# Reshaping a nanobody against a phage tail assembly chaperone

The nanobody covers a largely hydrophobic patch of β-strands, flanked by a helix and the C-terminal tail, on a tail assembly chaperone from an uncultured Caudovirales phage. All structures and outcomes here are predicted by a model, and no binding has been measured.

Target: MNIIFGKENIKQDNKYIVLELDTIRFQPTNKKVTAYCVVEQVPILDMPKVDSMRSLHENLLINYRKRDWNFCEQALEHLQGFWGSELDTYYSDLRTRIETYQEKAPEGEWDGCIEKSLSFT

Starting nanobody: EVQLVESGGGLVQTGGSLRLSCTASGSHLIFIAMGWYRQVPGTQYELVAGIFVDGTTKYEDSVKGRFTISRDNAKNTLYLQMNSLKPEDTGMYYCAGEELFGGKESWGQGTQVTVSS

Folding the sequences together gives this model.
Amino acid sequence: MNIIFGKENIKQDNKYIVLELDTIRFQPTNKKVTAYCVVEQVPILDMPKVDSMRSLHENLLINYRKRDWNFCEQALEHLQGFWGSELDTYYSDLRTRIETYQEKAPEGEWDGCIEKSLSFT
Amino acid sequence: EVQLVESGGGLVQTGGSLRLSCTASGSHLIFIAMGWYRQVPGTQYELVAGIFVDGTTKYEDSVKGRFTISRDNAKNTLYLQMNSLKPEDTGMYYCAGEELFGGKESWGQGTQVTVSS
Repeated sequence: MNIIFGKENIKQDNKYIVLELDTIRFQPTNKKVTAYCVVEQVPILDMPKVDSMRSLHENLLINYRKRDWNFCEQALEHLQGFWGSELDTYYSDLRTRIETYQEKAPEGEWDGCIEKSLSFT
Repeated sequence: EVQLVESGGGLVQTGGSLRLSCTASGSHLIFIAMGWYRQVPGTQYELVAGIFVDGTTKYEDSVKGRFTISRDNAKNTLYLQMNSLKPEDTGMYYCAGEELFGGKESWGQGTQVTVSS
């Protein structure tokens, strides 16, 4: 299971499942870089479940951007542990962010991106 | 656990050059930002040069035009080419990286750079 930055760096291969993670917006340039997790495909006998969980992951991201925290928490309950490894770290990090947002919603124009300053200070 | 290991430090005369290397080992994680920091005795750490995953670089004013940061993704290695070295560049140089999740930072143990008059 590998994390790759930028969709253009992902080889097209039907052996791999590609799951979108966070998008980082760098300030002040407003450049975006999207992280992806590349998962080696499970045995064919698991494909209906794999397709269902891939769809659930995609809907997690859609509803996260809509600030539908209840949907996100239900989705995360099912997704946690399914892929394993770096995906579990991602889901735990996302859950922590959602808990924060449930107490205080993101302000202003928020599109789900992680904001990162091009500064080391 | 990701480990950062610096190398390439040493003693050099004013006007000389050194090339520092920092190799990351461990998981398949890629840092969203990496940098070189230095500390002279009795001072705080200061950023010398940094590179972001989008390719953007930053340099401390005193090293602009003399130092070049670069990253080799195939070797998972960060470099700092230091040219036209001055005695004020003397210090312990540290490699550091910011991971994608949770804003975690990793630091190396440092490599000594000494520039003689």

Numbering runs sequentially along each chain, not by an antibody scheme. All three binder CDRs converge on target Phe5, while CDR2 also covers Phe26 and the tail, and CDR3 reaches the helix. Each step makes replacements in the parent, the best binder so far.

## Step 1: Phe52→Leu and Phe101→His

Binder Phe52, in CDR2, lies on target Phe26 and the tail from Ser117 to Phe120. In CDR3, Phe101 touches target Ile3, Thr89 and Tyr90.

The pair ranks better and becomes the parent. Leu52 trades target Ser119 and Phe120 for Lys116. His101 leaves Ile3, stays on the helix, adds target Leu21 and Asp93, and hydrogen-bonds to Asp22. A polar ring plausibly suits this partly acidic site, though neither replacement can be credited alone.

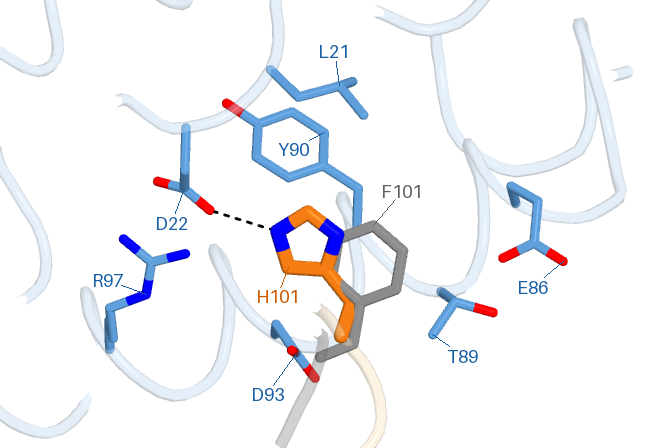
Phe101→His near target Asp22, Tyr90 and Asp93, with the old side chain gray, the new one orange and target residues blue. These views use one predicted model apiece and draw its polar contacts as dashes; the description keeps to bonds found in a majority of the models.

## Step 2: Lys58→Met and Gly102→Thr

Lys58 in CDR2 rests on target Leu118 and Phe120, and the backbone of CDR3's Gly102 hydrogen-bonds to target Asp93.

This variant ranks far worse, and the model cannot place it reliably. Threonine may strain a backbone that suits glycine, but losing the lysine could matter too.

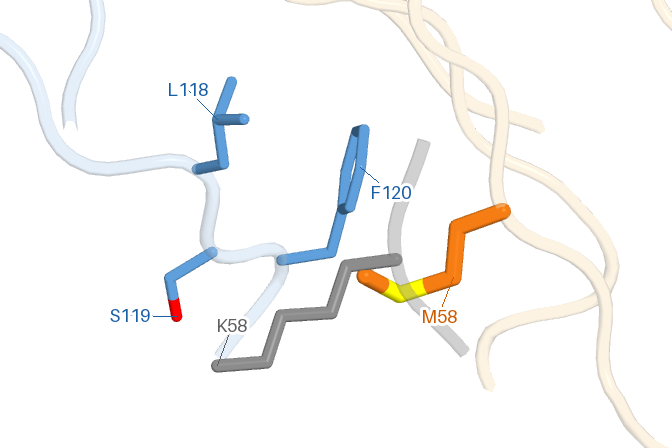
Lys58→Met beside target Leu118, Ser119 and Phe120.

## Step 3: Leu29→Ile and Ile32→Gly

Within CDR1, Leu29 only grazes target Ile3, whereas Ile32 sits among target Phe5, Ile24, Phe26 and Lys116.

The combination is predicted to be very harmful, and no dependable binding mode emerges. The likelier culprit is glycine, which would leave a hole in the hydrophobic center.

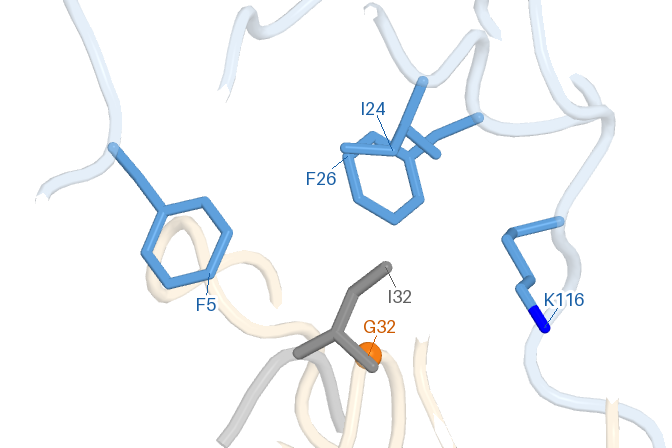
Ile32→Gly among target Phe5, Ile24, Phe26 and Lys116.

## Step 4: His101→Lys

Binder His101 hydrogen-bonds to target Asp22 and contacts Leu21, Thr89, Tyr90 and Asp93.

By the model, the lysine variant is far less likely to bind. Its placement is uncertain. Despite the nearby aspartates, positive charge seems insufficient, and a long, flexible chain may fit poorly.

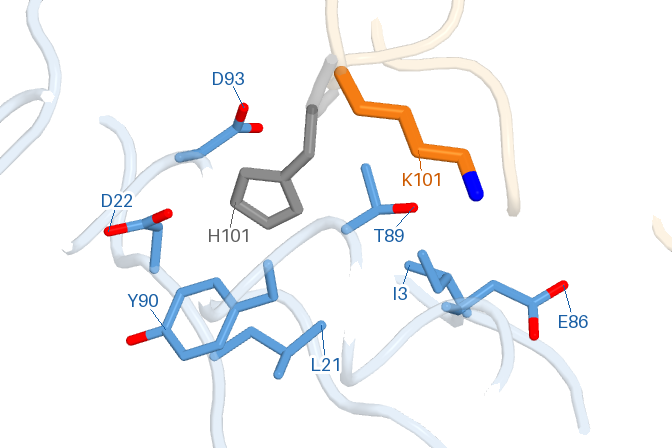
His101→Lys near target Asp22, Glu86, Tyr90 and Asp93.

## Step 5: Glu98→Tyr

Glu98 in CDR3 forms a salt bridge with target Lys116.

Tyrosine ranks far worse. It lies against target Phe120, the bridge disappears, and binder Leu52 loses target Lys116 and Ser117. The charge pair probably helps hold the tail against CDR2.

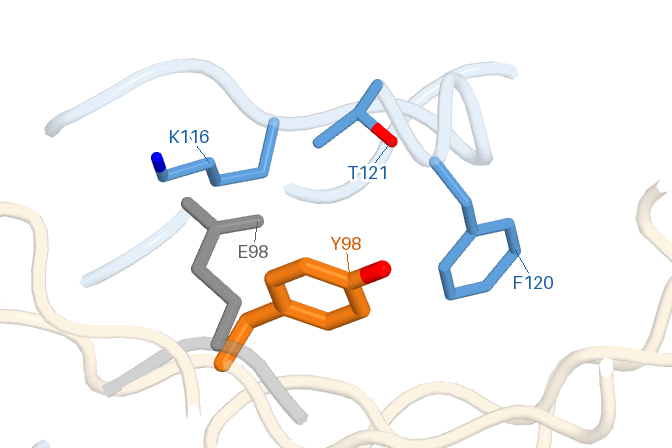
Glu98→Tyr with target Lys116, Phe120 and Thr121.

## Step 6: Ile30→Leu

Ile30 in CDR1 leans on target Phe5.

The replacement is predicted to be neutral, so the parent stays. Leucine reaches the same ring, suggesting that either aliphatic shape serves in this background.

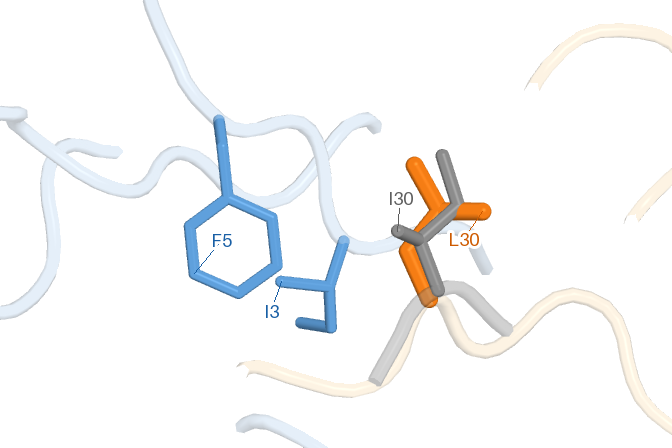
Ile30→Leu beside target Ile3 and Phe5.

## Step 7: His28→Gln

His28 in CDR1 touches Asn2, near the target's N-terminus.

The variant ranks worse. Gln28 finds no lasting partner, and binder Ile30 loses target Phe5, so histidine may be steadying this stretch of the loop.

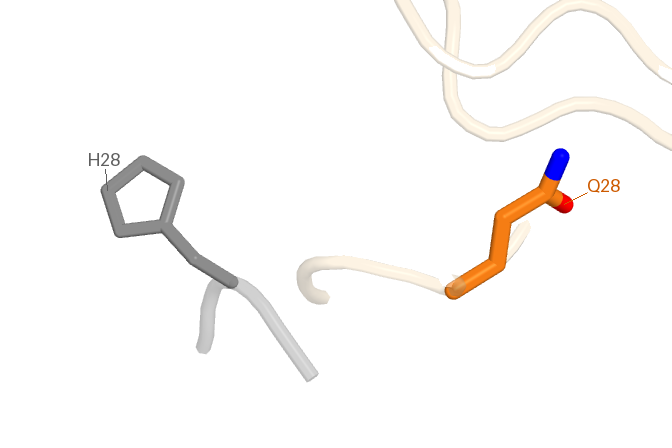
His28→Gln, with the old binder laid onto the new pose and no target residue close enough to draw.

## Step 8: Ile32→Leu and Gly102→Val

Binder Ile32 contacts target Phe5, Ile24, Phe26 and Lys116, while Gly102 bonds through its backbone to target Asp93.

Together the replacements are predicted to be strongly deleterious. Both positions keep their contacts, but binder Leu52 loses target Lys116 and Ser117, and target Leu21 passes from binder His101 to Leu100. Bulk at 102 might shift the loops, though these modest changes hardly explain so large a penalty.

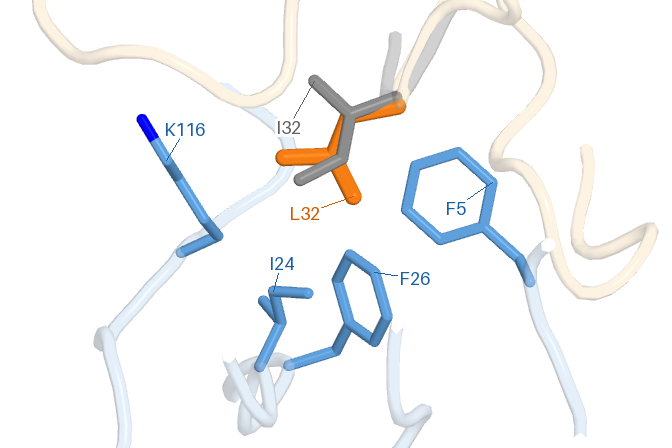
Ile32→Leu among target Phe5, Ile24, Phe26 and Lys116.

## Step 9: Glu98→Trp

Binder Glu98, the salt-bridge partner of target Lys116, gives way to an indole.

The design ranks far worse. Trp98 touches the lysine but cannot balance its charge, and binder Ile32 and Leu52 both lose contact with it. As with tyrosine, aromatic surface appears a poor substitute for the carboxylate.

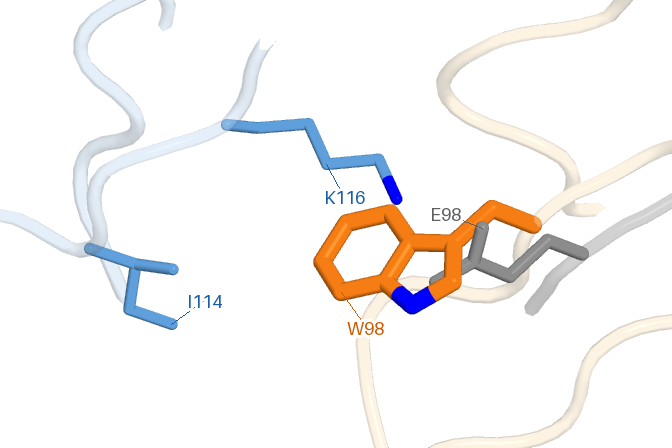
Glu98→Trp beside target Ile114 and Lys116.

## Step 10: Leu29→Ser

Binder Leu29 makes only glancing contact with target Ile3.

Serine is predicted to be helpful and is carried forward. It nestles against Ile3 and hydrogen-bonds to its backbone, while binder Ile30 gains a backbone-to-backbone bond with the same residue. A small polar side chain probably lets CDR1 approach closely enough to pair with the target strand.

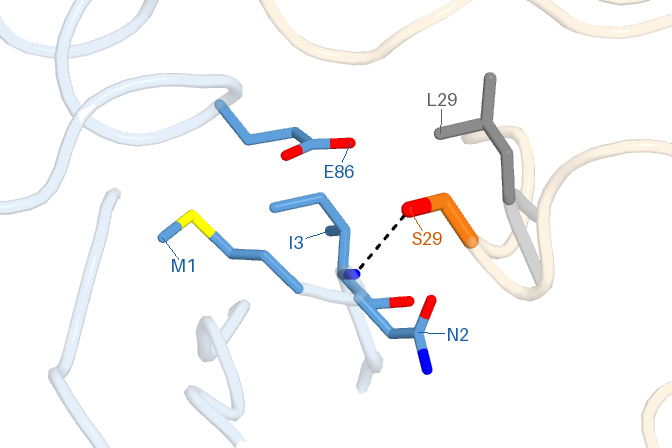
Leu29→Ser near target Asn2, Ile3 and Glu86.

## Step 11: Ser29→Phe and Ile30→Gly

Binder Ser29 and Ile30 both hydrogen-bond to the backbone of target Ile3, and Ile30 also covers target Phe5.

The pair ranks worse. Both new residues merely brush the strand, and binder Ile32 loses Phe5. Bulk at 29 and added flexibility at 30 could each undo the pairing.

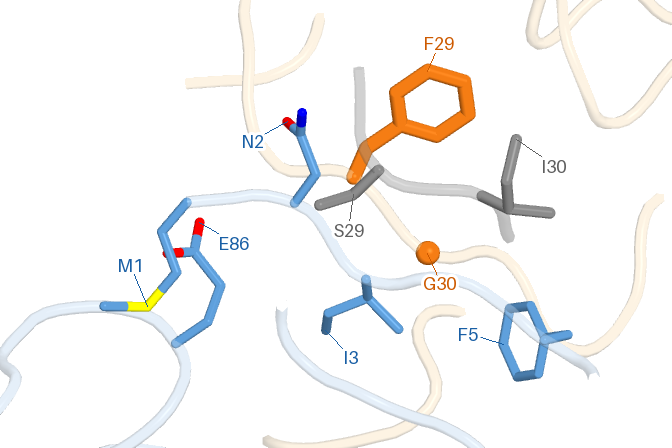
Ser29→Phe and Ile30→Gly beside target Asn2, Ile3 and Phe5.

## Step 12: Phe31→Gly and Asp54→Gly

Phe31 in CDR1 skims target Phe5. Asp54 in CDR2 contacts target Phe26 and hydrogen-bonds to Thr29.

The model finds this variant much less likely to bind. The Thr29 bond goes, as do CDR1's bonds to target Ile3, although CDR2 picks up other contacts. Phe31 may support its loop's shape, but that cannot be separated from the loss of Asp54.

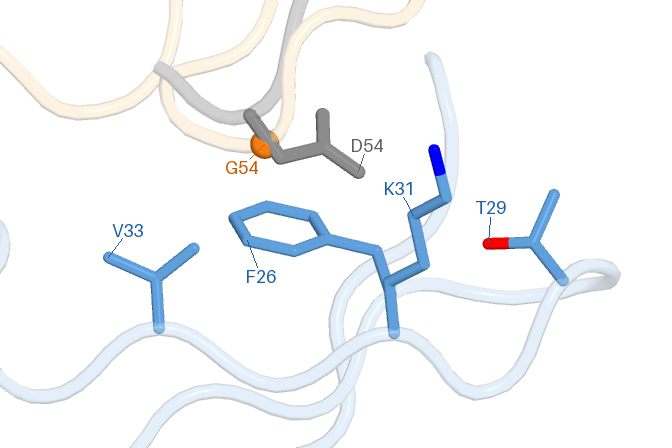
Asp54→Gly with target Phe26, Thr29, Lys31 and Val33.

## Step 13: His28→Gln and Gly35→Ser

Binder His28 rests on target Asn2, while Gly35, at the end of CDR1, has no persistent target contact.

The combination is predicted to be beneficial and becomes the parent. Gln28 hydrogen-bonds to Asn2 through both backbone and side chain, and Ser35 makes no regular contact. Glutamine ranks worse in step 7, so Ser29 may now position the loop for it, or Ser35 may help from within the nanobody.

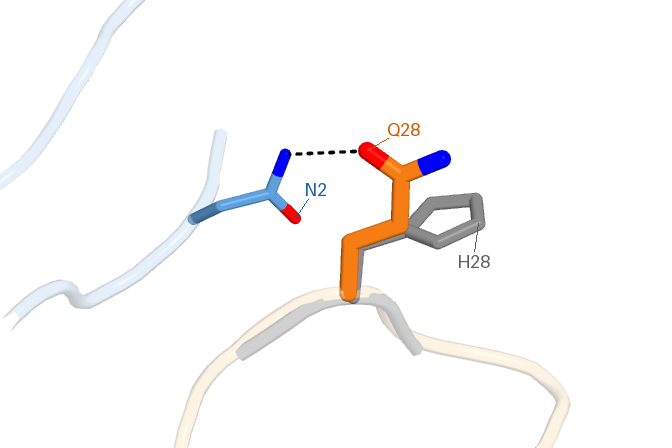
His28→Gln beside target Asn2.

## Step 14: Ser29→Ile and Tyr59→Phe

Binder Ser29 now hydrogen-bonds to target Glu86 as well as Ile3. Tyr59 in CDR2 scarcely reaches target Phe120.

The result ranks far worse, with no trustworthy placement. Each replacement removes a hydroxyl, but serine's has partners on the target and is probably the greater loss.

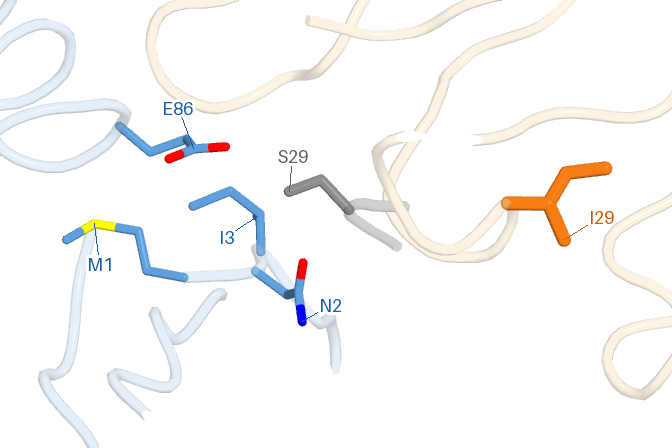
Ser29→Ile, with the variant laid onto the parent's pose, near target Ile3 and Glu86.

## Step 15: Ile30→Val and Glu98→Arg

Binder Ile30 engages target Ile3 and Phe5, and binder Glu98 pairs with target Lys116.

These replacements are predicted to be very harmful, leaving the complex poorly defined. Arginine would turn attraction to Lys116 into repulsion, a likelier cause than the shorter valine, though neither is tested alone.

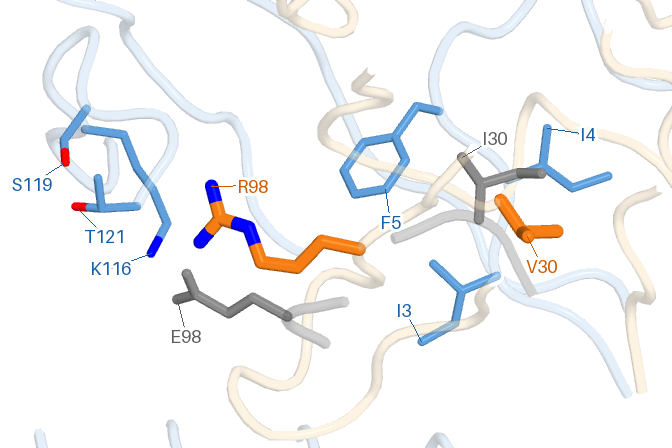
Ile30→Val and Glu98→Arg with target Ile3, Phe5 and Lys116.

## Step 16: Ile32→Glu

Binder Ile32 touches target Lys116 along with the hydrophobic Phe5, Ile24 and Phe26.

Glutamate ranks far worse. It forms a salt bridge with Lys116 and keeps Phe5, but loses Ile24 and Phe26. The bridge presumably cannot repay the lost packing and the cost of burying a charge.

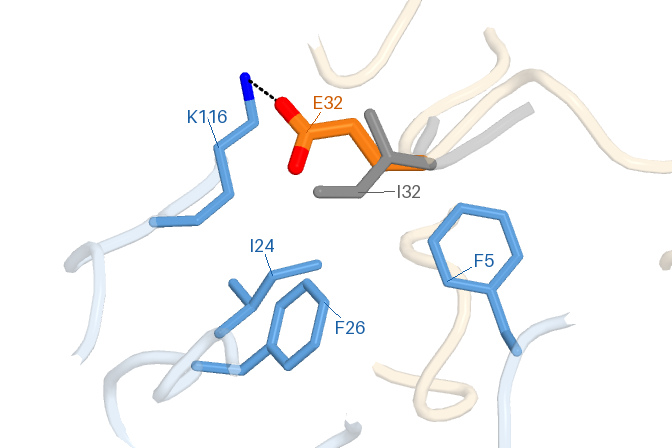
Ile32→Glu among target Phe5, Ile24, Phe26 and Lys116.

## Step 17: Ile32→Leu and His101→Val

Binder Ile32 fills the hydrophobic center, and His101 links the target's helix with its Leu21 and Asp22.

The pair is predicted to be harmless but no better, and is not kept. Leu32 loses target Ile24. Val101 gives up the Asp22 bond and contacts target Ile3, Glu86, Thr89 and Tyr90, so packing may compensate. Tolerance of Leu32 here casts suspicion on Val102 in step 8, although the backgrounds differ.

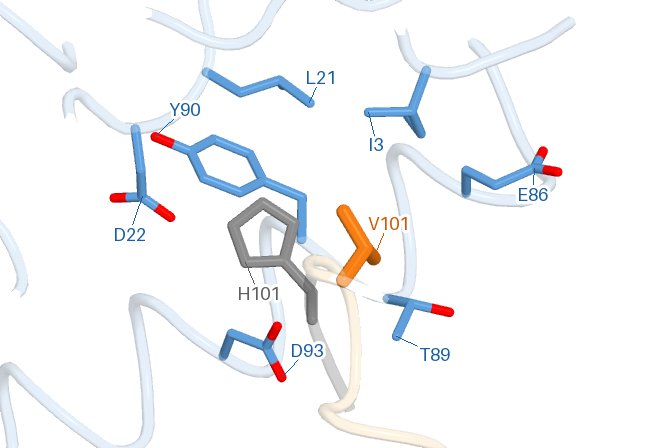
His101→Val near target Ile3, Asp22, Thr89 and Tyr90.

## Step 18: Ile30→Tyr and Leu52→Phe

Binder Ile30 bonds to target Ile3 and covers Phe5. Binder Leu52 contacts target Phe26 and Lys116 through Leu118.

By the model, binding becomes far less likely. Tyr30 touches Ile3 but loses the backbone bond and Phe5, while Phe52 returns to target Ser119 and Phe120. Since the starting design accommodates Phe52, disruption of CDR1 by tyrosine is plausible, but both may contribute.

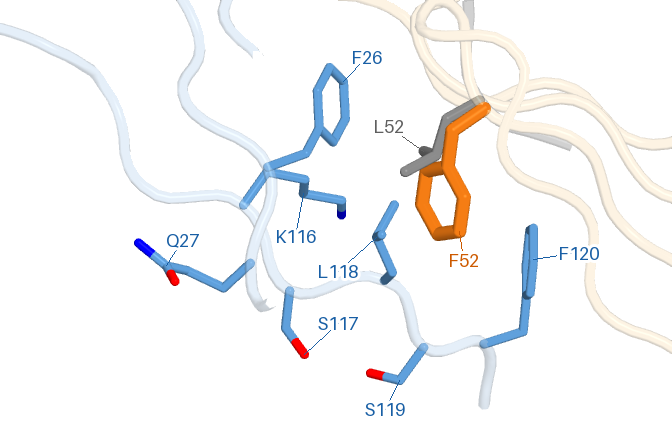
Leu52→Phe with target Phe26 and Lys116 through Phe120.

## Step 19: Ile30→Leu and Lys58→Phe

Binder Ile30 lies along target Ile3 and Phe5, and Lys58 lies across target Leu118 and Phe120.

This variant ranks far worse. Leu30 keeps Phe5, but CDR1's hydrogen bonds to Ile3 vanish, and Phe58 retains only Phe120. Leucine's neutral result in step 6 predates those bonds, so the paired loop may be more selective, or the tail may need the binder's lysine.

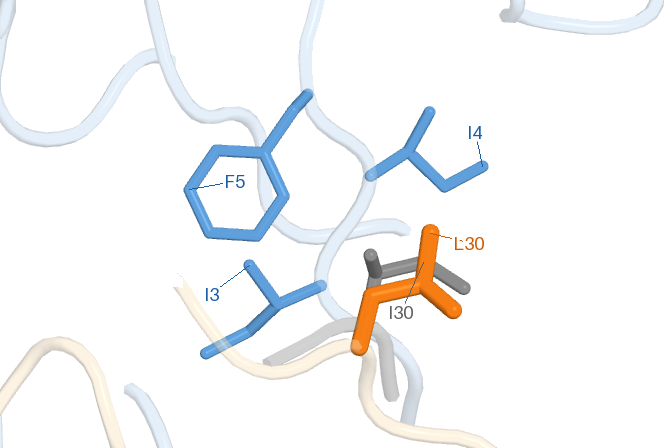
Ile30→Leu beside target Ile3, Ile4 and Phe5.

## The final design and what the target wants

The best design comes from step 13 and carries His28→Gln, Leu29→Ser, Gly35→Ser, Phe52→Leu and Phe101→His. It ranks far better than the start, with a confidently predicted interface.

Final nanobody: EVQLVESGGGLVQTGGSLRLSCTASGSQSIFIAMSWYRQVPGTQYELVAGILVDGTTKYEDSVKGRFTISRDNAKNTLYLQMNSLKPEDTGMYYCAGEELHGGKESWGQGTQVTVSS

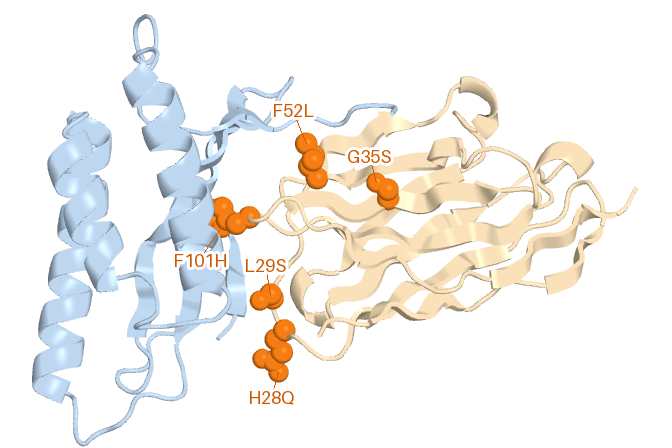
The final complex, with the target pale blue, the binder pale orange and side chains that differ from the start as orange spheres.

At the center, the predictions favor aliphatic binder side chains, namely Ile30, Ile32, Leu52, Val53 and Leu100, over target Phe5, Ile24 and Phe26. Around them they favor precise polar contacts. A small Ser29 appears to let CDR1 pair with the backbone of target Ile3, and in the final background Gln28 bonds to target Asn2. Binder Glu98 supplies the acid for target Lys116, Asp54 bonds to target Thr29, and Lys58 covers the tail. By the helix, binder His101 reaches target Asp22 and Gly102 bonds to target Asp93, though valine at 101 is tolerated alongside Leu32.

The clearest things to avoid in the binder are aromatics at 98, glutamate at 32 and lysine at 101. Paired replacements also argue, less directly, against bulk at 29, 30 or 102, glycine at 30–32 or 54, arginine at 98 and loss of Lys58. A replacement in CDR1 is worth reassessing whenever its neighbors change.